# Tracing replacements in a nanobody against a BlaI/MecI/CopY regulator

A glycine, with no side chain to cover its backbone, sat just past the end of a helix in the site studied here. It belonged to the target, a BlaI/MecI/CopY family transcriptional regulator from Actinomycetota (possibly one domain of it), and the binder was a nanobody. Nothing was measured in a lab: both the structures and the effects of replacements were computed.

Target sequence: MEREPRTRKRSKKLGINGLSTLEADIMNIVWQYKKITVREVHETMLEEGYIPYTTVMAAMNNMAQKGLLKQNKNGKAYVYSAAIGRDTMAKLIVDTVVNKILGGVATPLISHLLKLKKEEDVEKLLELRKELNSK

Starting nanobody: DVQLVESGGGVVQPGGSLRLSCVASGYTSSILSRGWYRQAPGKEREKVAHIIIDDVAQYADSAKGRFTISRDESKNTVYLQMNSLRPEDTAAYYCRAFVFSENRNYWGQGTLVTVSS

A model of the two together, with the target as the first chain:
Amino acid sequence: MEREPRTRKRSKKLGINGLSTLEADIMNIVWQYKKITVREVHETMLEEGYIPYTTVMAAMNNMAQKGLLKQNKNGKAYVYSAAIGRDTMAKLIVDTVVNKILGGVATPLISHLLKLKKEEDVEKLLELRKELNSK
Amino acid sequence: DVQLVESGGGVVQPGGSLRLSCVASGYTSSILSRGWYRQAPGKEREKVAHIIIDDVAQYADSAKGRFTISRDESKNTVYLQMNSLRPEDTAAYYCRAFVFSENRNYWGQGTLVTVSS
């Protein structure tokens, strides 16, 4: 049976940041739990619109092959957890943007982040600057 | 463009050990995971183990307890220590790297492991 794409907002297409909309949605769900099944992810995603179960299952299996998810067999079903945390994902996304959009030069992004001016971010950025200078 | 070179394959008796190495070169900064796959004659390529940027390792059921994946970032190298080898482990072993920014797998040319008496 051929399926019509009714869930266009959860595209499988790779976003400019290296992560598809579908993958991002799945990661945000998985990070909320220590472990989760395809069925539980699917049920959560149905709250936002129709998506086929097999689409979610195939995506999560592929994400495990990439290293975004850990896949463990618990009895007869696979149980998933995040293989990387939010901070590591943010790093990968920033690296992708720098490489694909900024030509390997991170200065414009750094300049923008410095304008955010949260006190705790400023303190952390000063520590990072210190690390870069120390080698 | 990532290039992967495997080494360490060979012929070993059942119960023996081998250590495979995979050296990555080229643009390696966006590698999310590296791992080992194998393909026996007439069979599909199957995952053996992979290791992720945060040093999280995952193993196929057939490898658990016998094989250990590890990495040395200073050498851009991933290792597969294979112990208690069995004839059914006989296959071509391929190194794989998944590059997140490209959403793309890179593969080595393979190294042959033969387990026979």

Numbering runs sequentially along each chain and follows no antibody scheme. Each design was made from the current lead, the best sequence up to that point.

## T28I

The binder's Thr28, in the CDR1 loop, had no steady contact with the target. Adding T28I was predicted to make binding no different, and the starting nanobody remained the current lead. Isoleucine found no partner either, which probably explains the indifference.

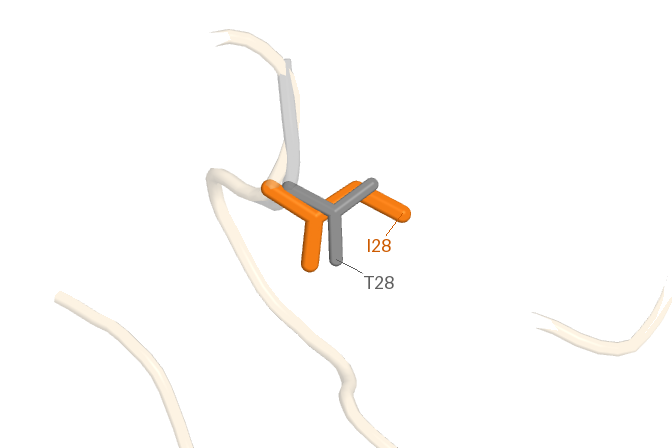
T28I, with no target residue near enough to draw; close-ups show the old side chain in gray, the new in orange and target residues in blue. Only one of the repeated predictions is pictured each time, with dashes for its possible hydrogen bonds; the text counts only contacts that most of the models share.

## S33A

Ser33, also in CDR1, hydrogen-bonded to the backbone of the target's Lys66. The S33A variant's modelled binding was on par with that of the current lead, and it was not kept. Alanine gave up the bond and only grazed the target's Lys66 and Gly67, the glycine past the helix. Serine's bond may have been worth little, as often happens when water offers a comparable partner.

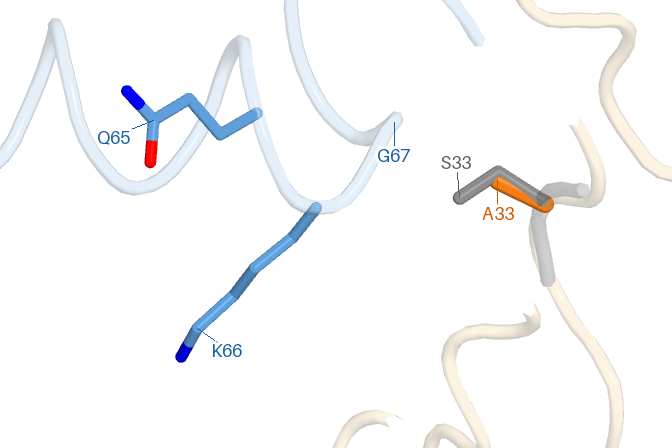
S33A beside target Gln65, Lys66 and Gly67.

## F98Q

Phe98 in CDR3 lay against the target's Lys66. Predicted affinity after F98Q was reduced. Glutamine still touched Lys66, but the binder's Leu32 and Gln58 lost their packing against target Ile84 and Lys70, respectively. A flat aromatic ring probably covered the hydrocarbon stem of Lys66 better than a flexible amide could.

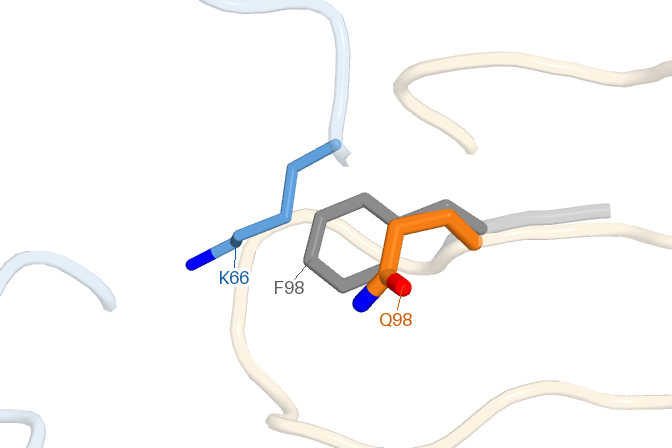
F98Q beside target Lys66.

## L32P

Leu32 in CDR1 nestled against the target's Gly67, Leu68 and Ile84. Adding L32P was predicted to make binding much weaker. The nanobody could no longer be placed reliably on the target, so there were no new contacts to read. Proline restricts the backbone and lacks leucine's reach, and either property may have mattered.

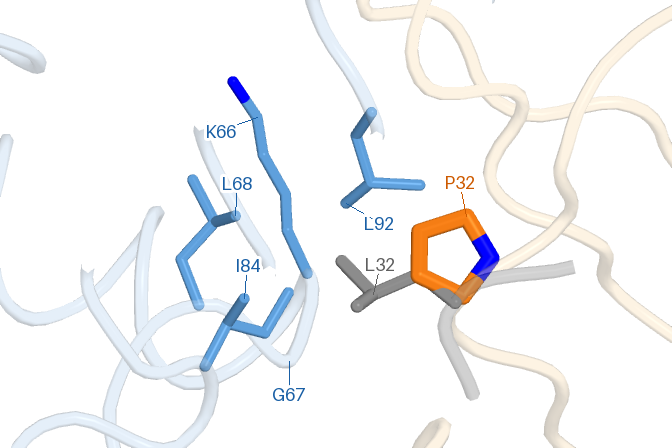
L32P with target Gly67, Leu68, Ile84 and Leu92.

## S33T

This design put threonine in place of the binder's Ser33, the partner of the target's Lys66 backbone. Its computed binding was stronger than that of the current lead, and S33T was carried forward. Threonine kept the hydrogen bond, while binder Leu32 slipped off target Ile84, so the contacts did not explain the gain. Perhaps the added methyl group steadied the hydroxyl in a useful orientation.

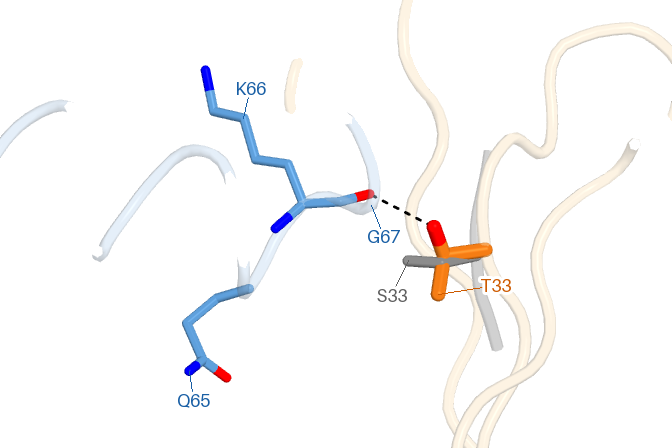
S33T beside target Gln65, Lys66 and Gly67.

## S101V

Ser101 in CDR3 rested on the target's helical Thr96. After S101V, predicted affinity fell. Valine touched target Ile93 as well as Thr96, binder Leu32 regained target Ile84, and binder Glu102 formed a salt bridge with target Lys100. However, binder Tyr27 lost its hydrogen bond to target Asn99, and binder Asn103 left target Leu14. Accommodating the bulkier side chain may have cost more than the new contacts repaid.

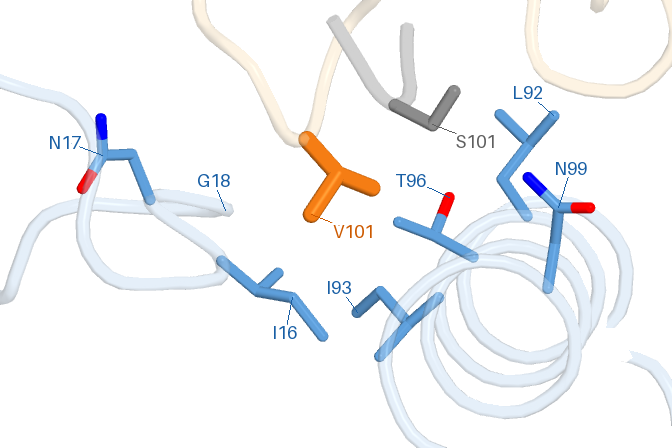
S101V among target residues including Ile93, Thr96 and Asn99.

## I52T

Ile52 in CDR2 touched the target's Gly67 and Ala83. Adding I52T was predicted to tighten binding, making S33T+I52T the current lead.

Threonine lay against target Gly67 and Ile84 and hydrogen-bonded to the backbone of Ala83. Nearby, binder Leu32 recovered target Ile84, binder Asp54 bonded to the backbone of target Gly85, and binder Val56 reached Ala83. Loops often leave backbone groups unpaired, and a shorter side chain with a hydroxyl probably satisfied one while letting its neighbours settle closer.

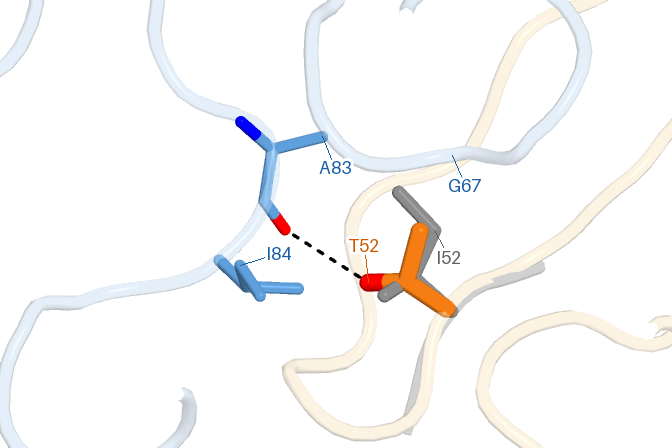
I52T with target Gly67, Ala83 and Ile84.

## Q58E

Gln58 in CDR2 hydrogen-bonded to the backbone of Gln71, in a target strand. The Q58E variant's modelled binding was about level with that of the current lead, which stayed unchanged. Glutamate kept the bond and leaned on target Lys70, but no salt bridge appeared. Bringing opposite charges near each other was apparently not enough.

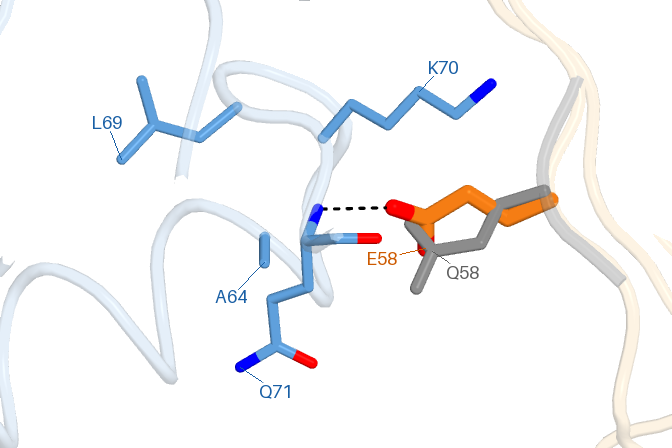
Q58E with target Ala64, Leu69, Lys70 and Gln71.

## T52R

The binder's Thr52 touched target Gly67 and Ile84 and bonded to the Ala83 backbone. Predicted affinity after T52R was sharply reduced. Arginine lay against target Ala83 and Lys70, close to the lysine's own positive charge, and the nanobody shifted. CDR3 gained contacts, but binder Leu32 lost target Ile84, and binder Ile53 lost target Thr88 and Leu92. Repulsion, bulk and the missing hydrogen bond were all plausible causes.

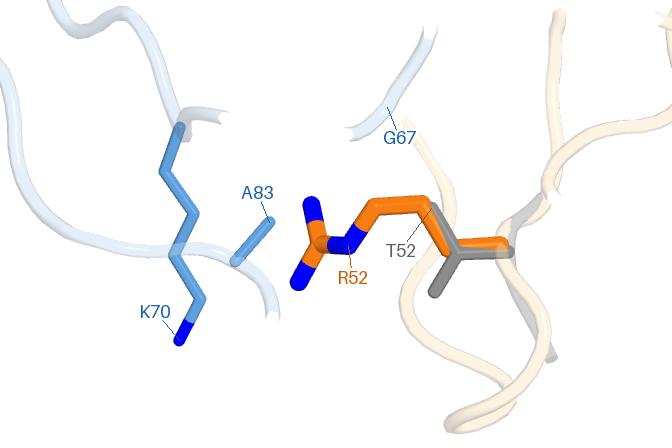
T52R, with the old binder laid onto the new pose, near target Gly67, Lys70 and Ala83.

## Q58N

This replacement shortened the binder's Gln58, which bonded to the target's Gln71 backbone. Adding Q58N left predicted binding about the same, and the current lead stood. Asparagine made the same bond, suggesting that polar side chains of differing length could do this job.

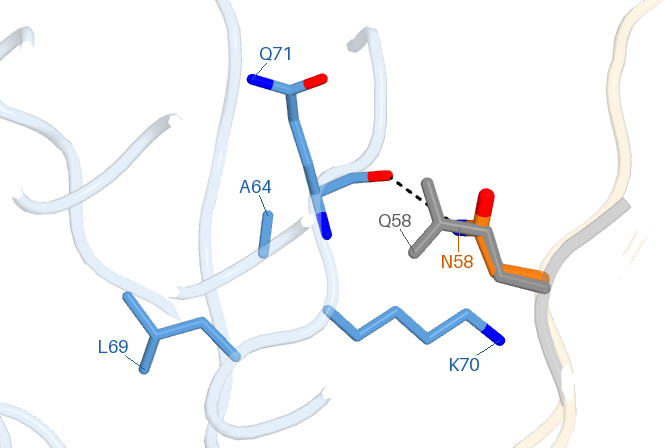
Q58N with target Ala64, Leu69, Lys70 and Gln71.

## T33N

The binder's Thr33 held the hydrogen bond to the target's Lys66 backbone. The T33N variant was computed to bind more weakly than the current lead. Asparagine preserved that bond, but binder Arg96 lost its own to the backbone of target Gln65. The larger amide may have disturbed the close fit around the end of the helix.

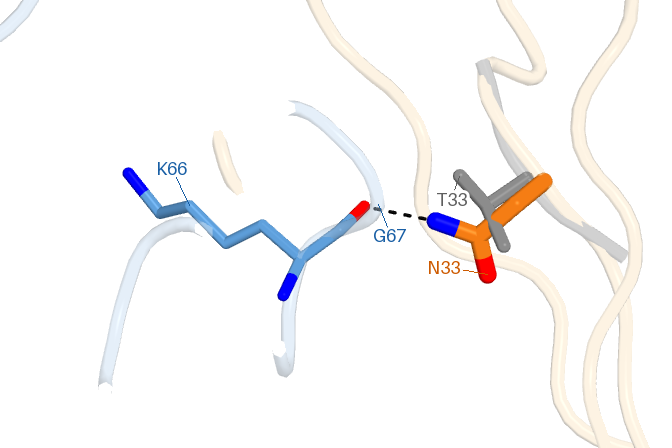
T33N beside target Lys66 and Gly67.

## L32Y

In the current lead, Leu32 sat against the target's Leu68 and Ile84. After L32Y, predicted affinity dropped steeply. Tyrosine retained those partners and also reached target Leu92, so the contacts alone did not account for the loss. A rigid ring with a polar tip may have fitted poorly in this hydrophobic patch.

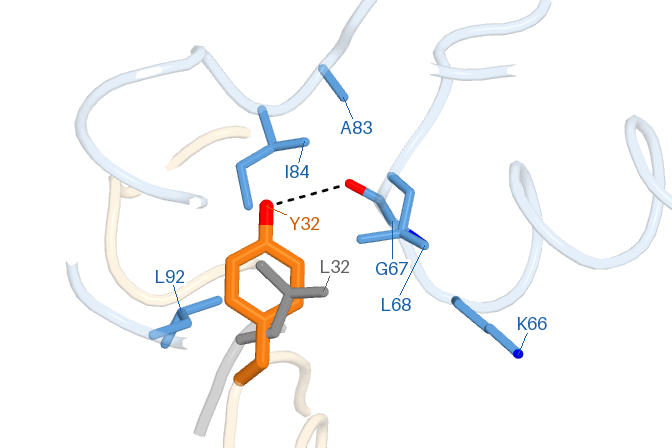
L32Y among target residues including Leu68, Ile84 and Leu92.

## T33I

This design removed the hydroxyl of binder Thr33, the residue bonded to the target's Lys66 backbone. Adding T33I was predicted to weaken binding greatly. Isoleucine lost the bond and pressed on target Gly67, which binder Thr52 no longer touched. Binder Ala57 also lost its backbone hydrogen bond to target Lys70, although binder Gln58 and Phe100 gained packing. Since alanine had earlier shed the Lys66 bond without penalty, crowding was the likelier cause.

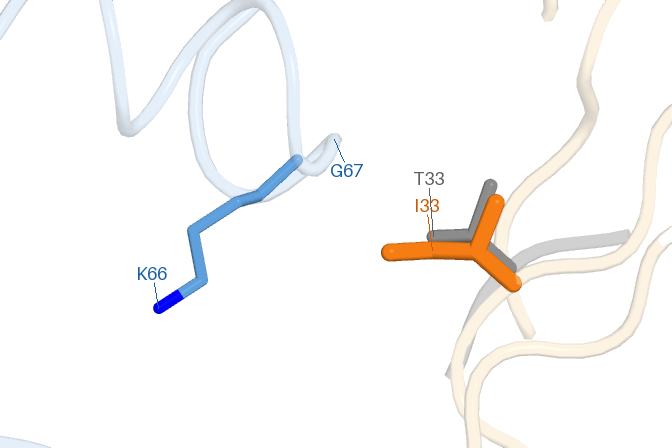
T33I beside target Lys66 and Gly67.

## L32N

Here a polar amide replaced binder Leu32, the neighbour of target Leu68 and Ile84. The variant's modelled binding was weaker than that of the current lead. Asparagine merely brushed target Leu92, while binder Phe100 traded target Gly18, Leu19 and Ile93 for Gly67, Leu68 and Ile84. The ring seemed to cover the surface leucine had vacated at the expense of its own.

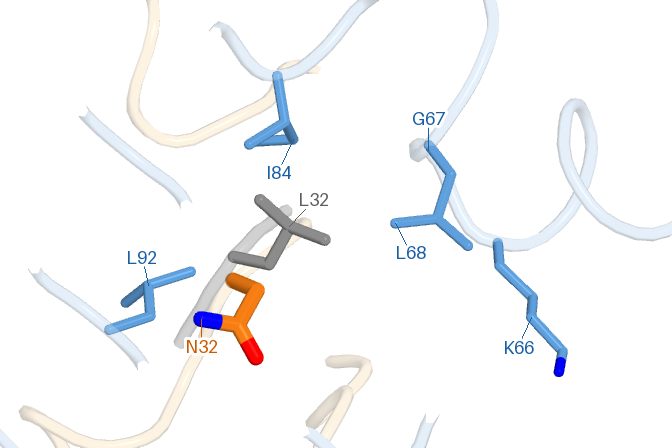
L32N with target Gly67, Leu68, Ile84 and Leu92.

## L32W

Tryptophan next took the place of binder Leu32 against target Leu68 and Ile84. Computed affinity after L32W was far lower. The ring kept those contacts and added target Met89, but binder Ile53 came away from target Leu92. As with tyrosine, the side chain was probably too large for the space.

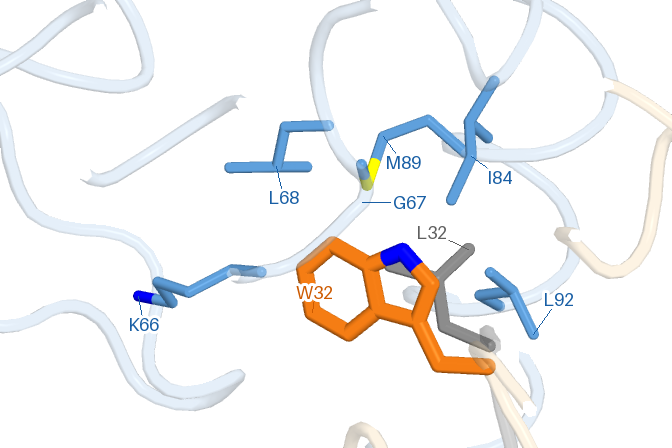
L32W among target residues including Leu68, Ile84, Met89 and Leu92.

## A57I

Ala57 in CDR2 used its backbone to hydrogen-bond to the target's Lys70. Adding A57I made little difference to predicted binding, and it was not retained. The bond survived, presumably because it did not depend on the side chain. A new salt bridge between binder Asp61 and target Lys73 brought no evident benefit.

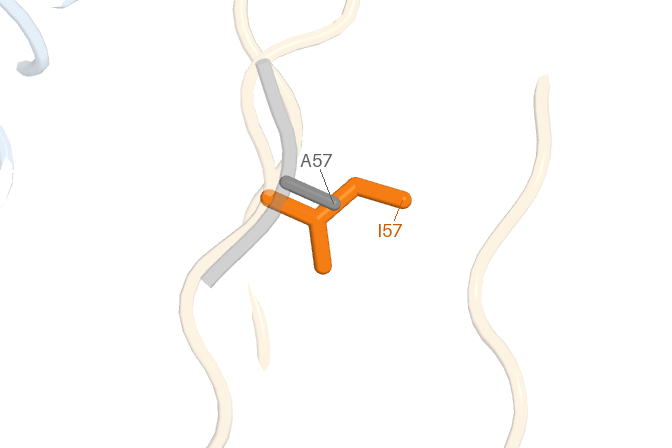
A57I, with no target residue near enough to draw.

## The resulting nanobody

The best design overall was S33T+I52T. Its predicted binding was far better than that of the starting nanobody, and its interface was modelled with confidence.

Final sequence: DVQLVESGGGVVQPGGSLRLSCVASGYTSSILTRGWYRQAPGKEREKVAHITIDDVAQYADSAKGRFTISRDESKNTVYLQMNSLRPEDTAAYYCRAFVFSENRNYWGQGTLVTVSS

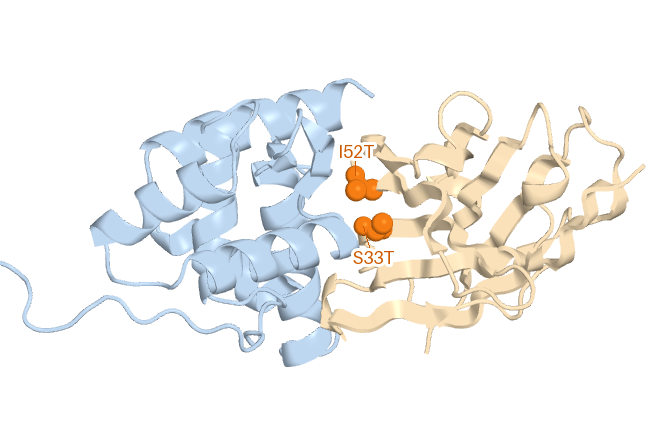
The whole final complex, with the target pale blue, the binder pale orange and the side chains of S33T+I52T as orange spheres.

## What this target wants from a binder

The predictions favored small, hydroxyl-bearing side chains around the target's Gly67: threonine at binder positions 33 and 52, bonding to the backbones of target Lys66 and Ala83. They preferred leucine at binder position 32, against target Leu68 and Ile84, to every alternative tried. In CDR3, they favored phenylalanine over glutamine at 98 and serine over valine at 101.

The modelled interface also rested on binder Phe100, among target Gly18, Leu19, Met89, Leu92 and Ile93, and on binder Ile53 and Asp54 at target Thr88, although none of these was varied. Binder positions 28, 57 and 58 tolerated the replacements tried.

The predictions argued against proline, large rings or asparagine at binder position 32, side chains larger than threonine at 33, and a long, positive side chain at 52 near target Lys70. Overall, they favored a close fit to the target's exposed backbone over extra contacts gained through bulk.